# Design review: a nanobody against a bacterial ACT domain-containing protein

Target, a bacterial ACT domain-containing protein: MAFRIRRVEYFYATVQDQPGEGYKLLSLLADLGINLLAFTAIPVGPLRTQLTLFPEDSGKMESEVKKSGLVLDGPHRALLVQGDDELGALATVHERLYEANVNVYASSAVTDGRGNYGYILYVRPEEYERAATALEV

Starting nanobody, numbered sequentially along the chain: EVKLVESGGGLVQPGGSLRLSCAASGSSERFNIMGWYRQTPGKQRDLVADIDLSGSTNYGDSVKGRFTISRDNTKNTVYLQMNSLKPEDTAVYYCYGYLGPGRDYWGQGTQVTVSS

Computed backbone of the complex, before any changes:
């Protein structure tokens, strides 16, 4: 049991590239009772940061965001690989996707420092179902 | 295939106006950010203006107060109204669209020339 793979959804929020903008959004989500599986922040152009938000409950996020007036883009689909810290397992996942002619255009991995890791794979929407099939999810 | 197609460029006198348009095709997804960059020979592309899904805008310092960016989210179209044009605004103007990491797109560019 080296790893498991699941379908996940995510949302984009865009903020100005200024101190505290990520904190404000995270604080709002906490007030709304929204837990995140993952969170990333990537610069887009000189003045903006795009925040990528992976909620545990995508439906709750959509519902609460509409009530609050927060503008998010989503849901978008990705794949999450979880397992023990073994680089061979990640190579196996990429090999399966390569053999299925699926391009992973972005990815992120993080460990809890105790031998567990999470690895997010981004694929183009038109390739998502082929990717999921290749990974048996 | 996602494509961005610009229109509205051309030759104009100083003090004149132009309106640029850029339409996206090949995707049903809304762009998180759309915008305009410009490039003169021998220089890097500079941000002219951008706009996100909420309507939040940014402008380059040299165009503030003269240019206005807007978007139609239902058509994946972005516009740039350029007023009080100066010779320094002469450049190739590129439409930019951003759907997410590794998914940014550029148009082919449209020439704007401001000359007496």
């Amino acid at each position: 049991m080296a790893f498991r793979i699941r379908r996940v959804e995510y949302f984009y929020a865009t903020v100005q590239d200024q101190p505290g903008e990520g904190y404000k959004l995270l604080s709002l989500l906490a007030d709304l009772g929204i837990n995140l599986l993952a969170f990333t922040a990537i610069p887009v152009g000189p003045l903006r940061t795009q925040l990528t938000l992976f909620p545990e409950d995508s439906g709750k996020m959509e519902s609460e965001v509409k009530k609050s007036g927060l503008v998010l883009d989503g849901p978008h689909r990705a794949l999450l690989v979880q397992g023990d810290d073994e680089l061979g397992a990640l190579a196996t996942v990429h090999e399966r996707l390569y053999e299925a002619n699926v391009n992973v255009y972005a990815s992120s991995a993080v460990t809890d420092g105790r031998g567990n890791y999470g690895y997010i794979l981004y694929v183009r929407p038109e390739e998502y179902e082929r990717a999921a099939t290749a990974l048996e999810v | 295939e996602v494509k961005l197609v610009e229109s509205g460029g051309g030759l104009v006198q100083p003090g004149g106006s132009l309106r640029l348009s850029c339409a996206a095709s090949g995707s049903s997804e809304r762009f998180n950010i759309m915008g305009w960059y410009r490039q003169t020979p021998g220089k890097q592309r500079d941000l002219v203006a951008d706009i996100d899904l909420s309507g939040s805008t940014n402008y380059g310092d040299s165009v503030k107060g003269r240019f206005t960016i807007s978007r139609d989210n239902t058509k994946n179209t972005v516009y740039l109204q350029m007023n009080s044009l100066k010779p320094e605004d002469t450049a190739v103007y590129y439409c930019y669209g951003y759907l997410g990491p590794g998914r940014d797109y550029w148009g082919q560019g449209t020439q704007v020339t401001v000359s007496s």

All structures and outcomes described here are computed predictions, and none is a laboratory measurement.

## CDR3 at the target's strands

The first variant carries R103G, removing a binder arginine that rests against target Tyr105 and Pro125. It ranks lower than the starting design, which remains the reference. The complex cannot be modelled with confidence, so lost packing is only a possible explanation.

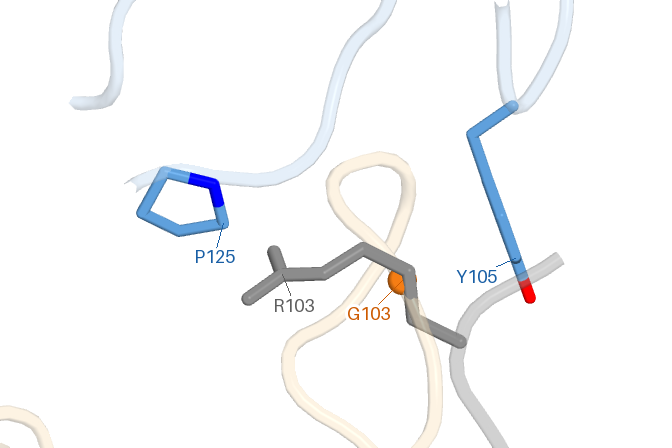
R103G beside target Tyr105 and Pro125, with the old side chain gray, the new one orange and target residues blue. Throughout, dashed lines are the polar contacts of just the one model drawn; some don't hold up in repeat predictions, and the text doesn't count them.

Y98R replaces a binder tyrosine that lies against target Val44 and hydrogen-bonds to Gln50. The variant is predicted to bind better and becomes the reference. Arg98 keeps both contacts, and binder Asn32 gains a hydrogen bond to target Gln50. A flexible hydrogen-bond donor may fit this partly polar surface more easily than a rigid ring.

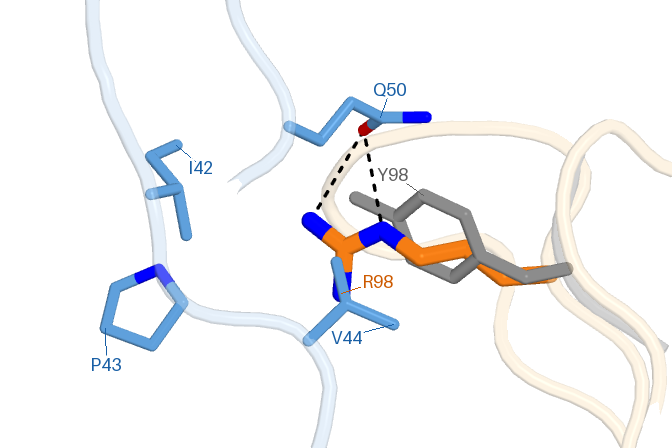
Y98R with target Ile42, Pro43, Val44 and Gln50.

G100I adds a branched side chain where the binder only grazes target Tyr12 and Gln50. The substitution is predicted to be harmful. Ile100 does pack against target Tyr12 and Tyr105, but the loop may need glycine's backbone freedom more than extra contact.

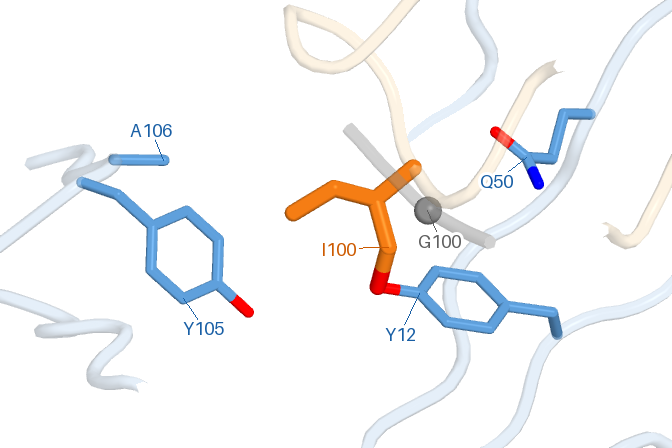
G100I with target Tyr12, Gln50, Tyr105 and Ala106.

## CDR2 and CDR1 around target Gln16, Arg48 and Asp73

S56N alters a binder serine with a hydrogen bond to target Gln16 and a backbone hydrogen bond to Arg48. This variant ranks lower. Only the backbone bond survives, and binder Ser54 loses its packing on target Val71, suggesting that the larger amide disturbs a closely fitted turn.

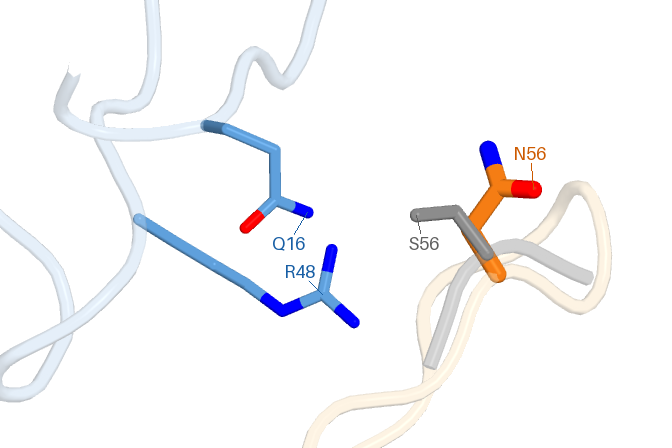
S56N with target Gln16 and Arg48.

In CDR1, R30Y exchanges an arginine that only brushes target Asp73. The substitution is predicted to be harmless but brings no gain, and is not kept. Tyr30 is just as peripheral, which probably explains the tolerance, although binder Asn32 gains a hydrogen bond to target Thr14.

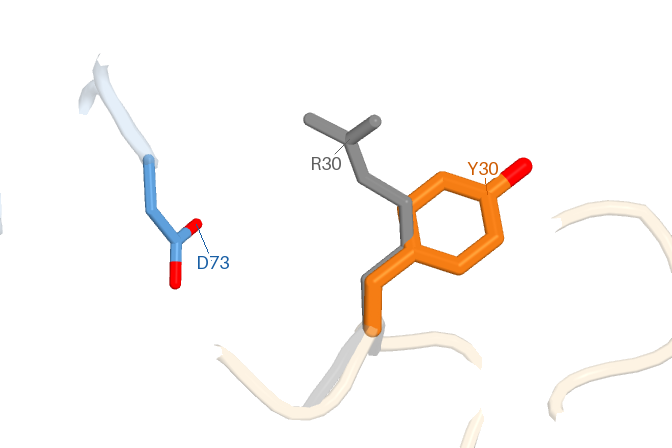
R30Y near target Asp73.

N58E puts a charge on a binder residue that hydrogen-bonds to target Gln16 and leans on target Leu47. The variant is predicted to bind worse. Glu58 retains both contacts and also reaches target Arg48, though without a salt bridge. The cost of partly burying a carboxylate may therefore go unpaid.

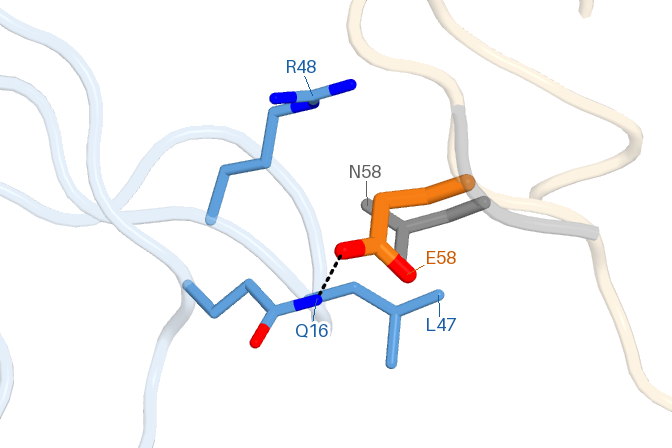
N58E with target Gln16, Leu47 and Arg48.

T57Y enlarges a binder threonine in marginal contact with target Gln16 and Arg48. It ranks about level with the reference, which stays in place. The ring adds no real contact, so it probably points away from the interface. Binder Pro101 loses its packing on target Ile42 at no evident cost.

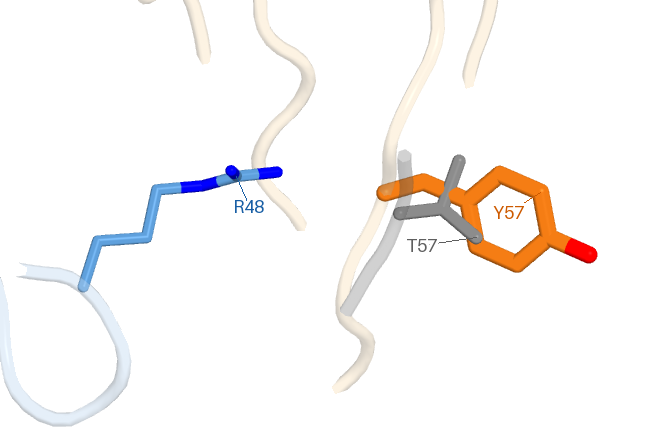
T57Y near target Arg48.

I51E introduces an acid where the binder's isoleucine hardly reaches target Arg48. The prediction is for worse binding. Glu51 engages the arginine no further, and binder Asn32 loses its bond to target Gln50. This position usually faces the nanobody core, where a charge could unsettle the loops.

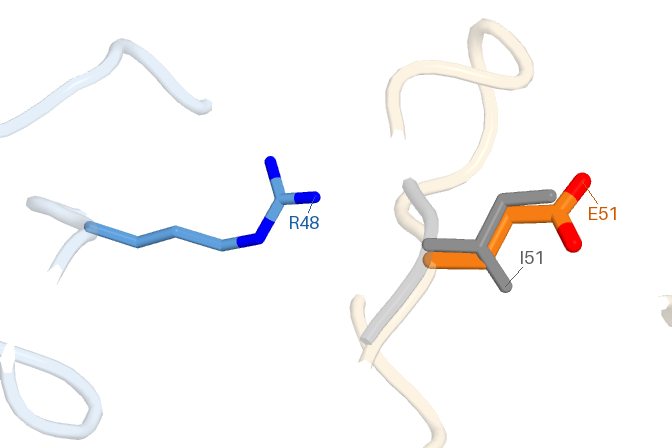
I51E near target Arg48.

D52W replaces a binder aspartate that packs against target Arg48 and forms a salt bridge with it. The variant ranks far lower. No reliable pose emerges, but losing the charge pair while adding a bulky indole is a plausible cause.

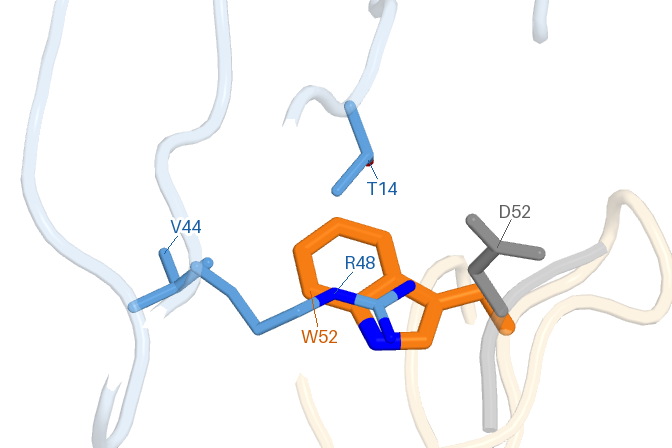
D52W with target Thr14, Val44 and Arg48.

## The loops around target Thr14, Val44, Arg48 and Gln50

I33V trims a methyl group from a CDR1 residue lying against target Thr14, Val44 and Arg48. The substitution is predicted to be helpful, and Y98R/I33V becomes the reference. Val33 keeps target Val44 and Arg48 but leaves Thr14, while binder Asn32 loses its bond to target Gln50. These losses do not explain the gain, though relief of crowding might.

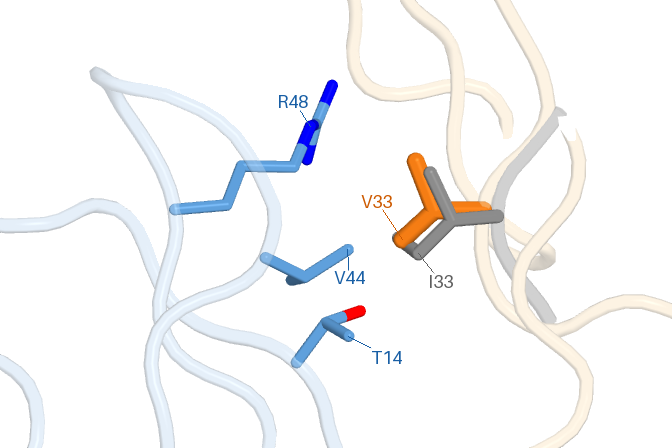
I33V with target Thr14, Val44 and Arg48.

Next door, N32M replaces a binder asparagine that contacts target Tyr12 and Asp73 and hydrogen-bonds to the latter. This variant is predicted to bind worse. Met32 spreads over target Tyr12, Ala13, Thr14 and Gln50 but leaves Asp73. Broader packing apparently cannot stand in for a short polar side chain.

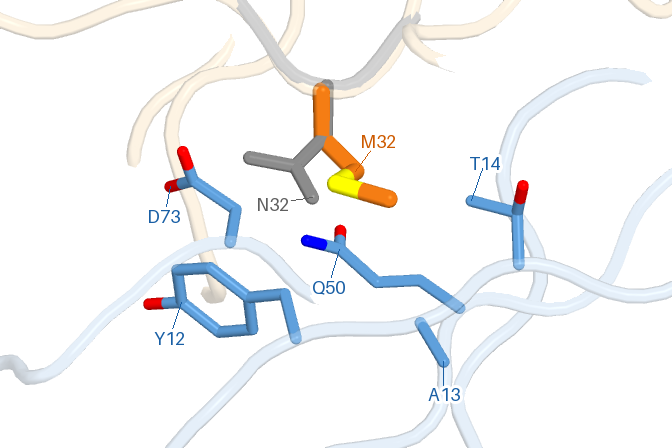
N32M with target Tyr12, Ala13, Thr14, Gln50 and Asp73.

R98E reverses the charge of binder Arg98, which in this reference packs against target Val44 and Gln50 and hydrogen-bonds to Gln50 and the Pro43 backbone. It is predicted to be very harmful. Glu98 keeps the Val44 contact and the Gln50 bond but loses the rest, and binder Asn32 separates from target Asp73. A carboxylate cannot donate to a backbone carbonyl, which likely contributes.

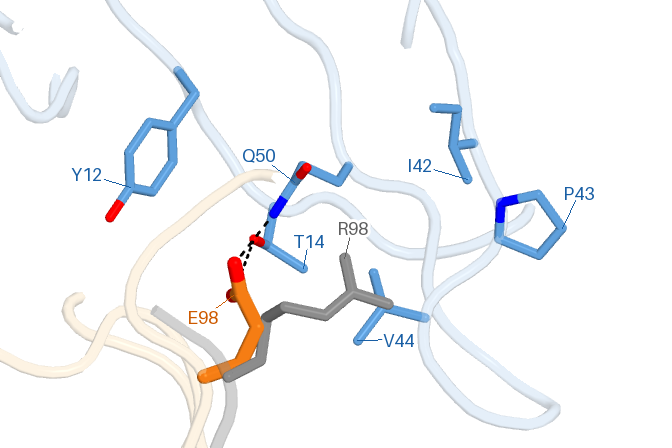
R98E with target Tyr12, Thr14, Ile42, Pro43, Val44 and Gln50.

T57L places an aliphatic side chain where binder Thr57 skims target Gln16 and Arg48. Predicted binding is essentially unchanged, and threonine stays. Binder Ser56 gains a hydrogen bond to target Arg48, but Leu57 remains as marginal as tyrosine, again suggesting an outward-facing position.

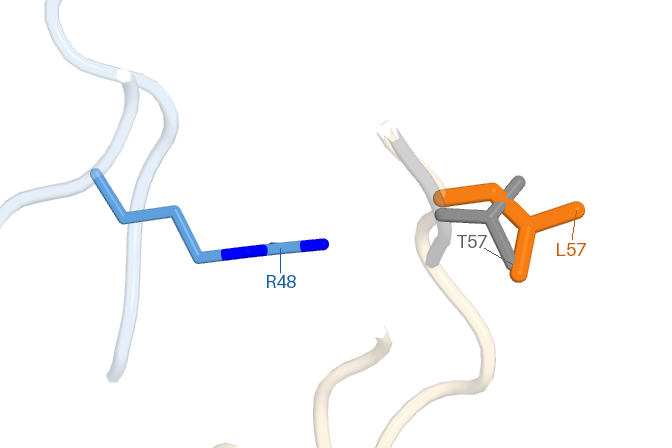
T57L near target Arg48.

V33L lengthens the binder valine seated on target Val44 and Arg48. The result ranks lower. Leu33 holds the same partners, and binder Asn32 trades packing on target Tyr12 for a bond to Gln50. Binder Tyr96 loses target Val44, and binder Arg98 loses its bond to target Pro43. Leucine's shape seems to displace its neighbours, consistent with limited room here.

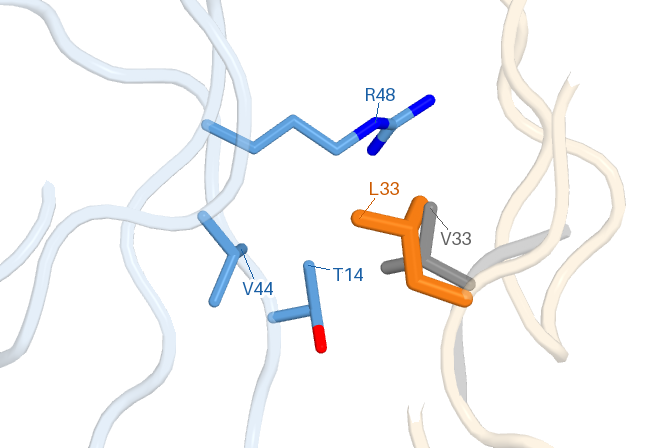
V33L with target Thr14, Val44 and Arg48.

## The CDR3 edge at target Tyr105

R103Y removes the charge from a binder arginine that rests on target Tyr105, close to the similarly charged target Arg124. The variant is predicted to bind worse. Tyr103 packs against both, and binder Asn32 gains a bond to target Gln50. However, Asn32 loses packing on target Asp73, and binder Ser56 loses its bond to target Gln16. These distant losses may outweigh any relief of repulsion.

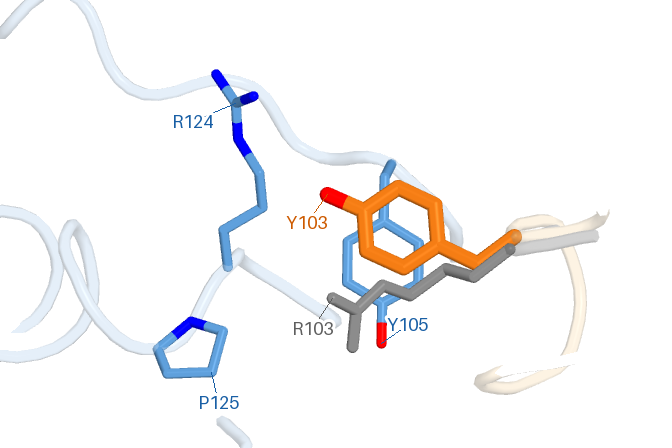
R103Y with target Tyr105, Arg124 and Pro125.

R103F puts a ring without a hydroxyl in place of the same arginine on target Tyr105. It too ranks below the reference. Phe103 keeps that contact, while binder Pro101 shifts from target Ile42 to Tyr105 and Tyr122. Binder Asn32 again exchanges packing on target Asp73 for a bond to Gln50. Both rings appear to shift how the nanobody sits.

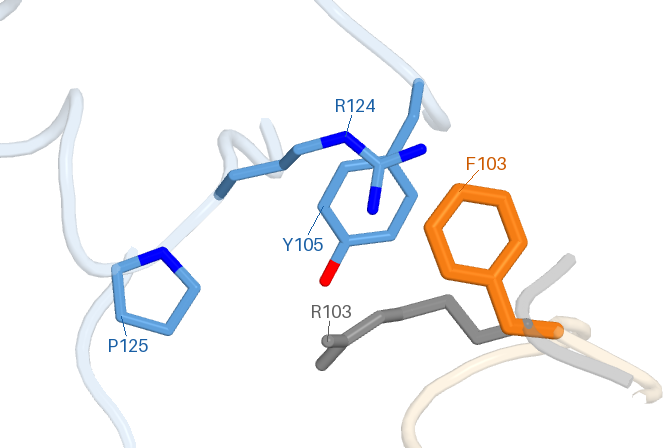
R103F with target Tyr105, Arg124 and Pro125.

## CDR3 and CDR1 on either side of target Gln50

R98Y restores the starting tyrosine where binder Arg98 engages target Pro43, Val44 and Gln50. Predicted binding is far worse. Tyr98 preserves the Val44 and Gln50 interactions but not the bond to the Pro43 backbone. Glutamate lacks that bond too, which suggests that it matters in the Val33 background.

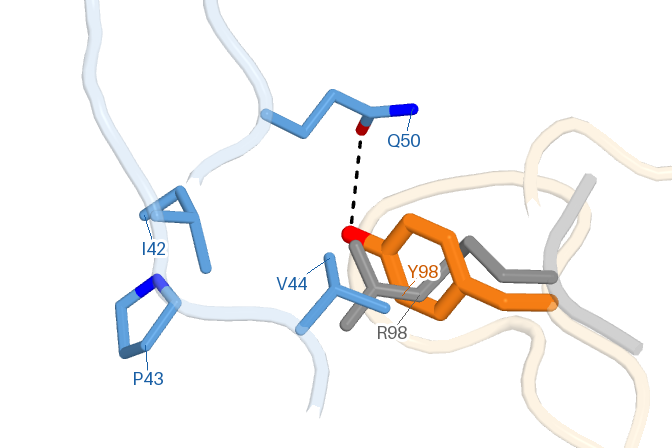
R98Y with target Ile42, Pro43, Val44 and Gln50.

N32T changes the binder asparagine that touches target Tyr12 and hydrogen-bonds to Asp73. The substitution is predicted to be harmless, and the reference stands. Thr32 packs against both residues and bonds to target Gln50 instead. Set beside methionine, this suggests that small size and polarity matter more than the exact bonding partner.

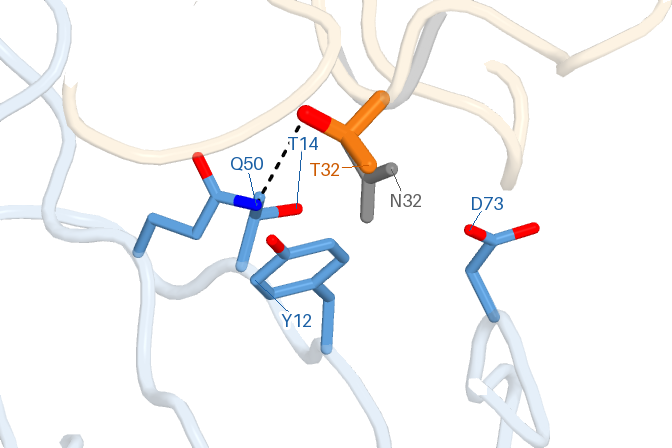
N32T with target Tyr12, Thr14, Gln50 and Asp73.

## The whole interface

The best design carries I33V/Y98R. It ranks far higher than the start, and its interface is predicted with confidence.

Its sequence: EVKLVESGGGLVQPGGSLRLSCAASGSSERFNVMGWYRQTPGKQRDLVADIDLSGSTNYGDSVKGRFTISRDNTKNTVYLQMNSLKPEDTAVYYCYGRLGPGRDYWGQGTQVTVSS

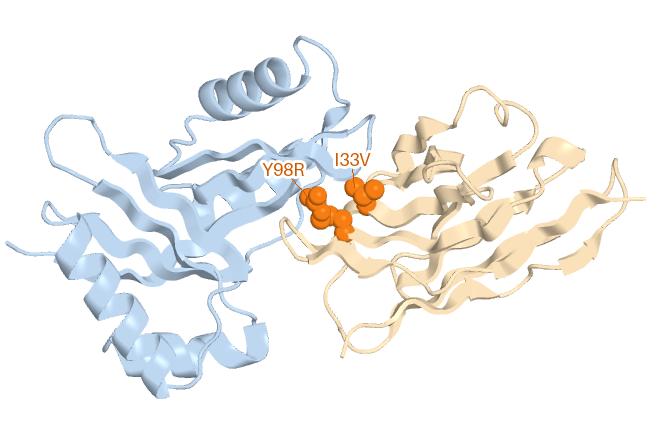
The final complex, with the target pale blue, the binder pale orange and the side chains of I33V/Y98R as orange spheres.

The predictions favor arginine at binder position 98, reaching target Val44, Gln50 and the Pro43 backbone, and a compact valine at 33, against target Val44 and Arg48. Binder position 32 suits a small polar residue, asparagine or threonine, beside target Tyr12 and Asp73.

In CDR2, they favor keeping Asp52 paired with target Arg48, and Ser56 and Asn58 bonded to target Gln16. Binder Asp50 also forms a salt bridge with target Arg48, and framework Leu47 covers target Pro46 and Leu47, but no variant tests either. Binder Ile51, Gly100 and Arg103 outrank the alternatives tried. Positions 30 and 57 tolerate the substitutions made, although binder Arg30 forms a salt bridge with target Asp73 in the final model and is untested in that setting.

The predictions weigh most heavily against tryptophan at binder position 52 and glutamate or tyrosine at 98. They also disfavor glutamate at 51 or 58, glycine or the aromatics tried at 103, and the larger side chains tried at 32, 33, 56 and 100. On this surface, preserving the fit of the polar contacts appears to count for more than adding packing.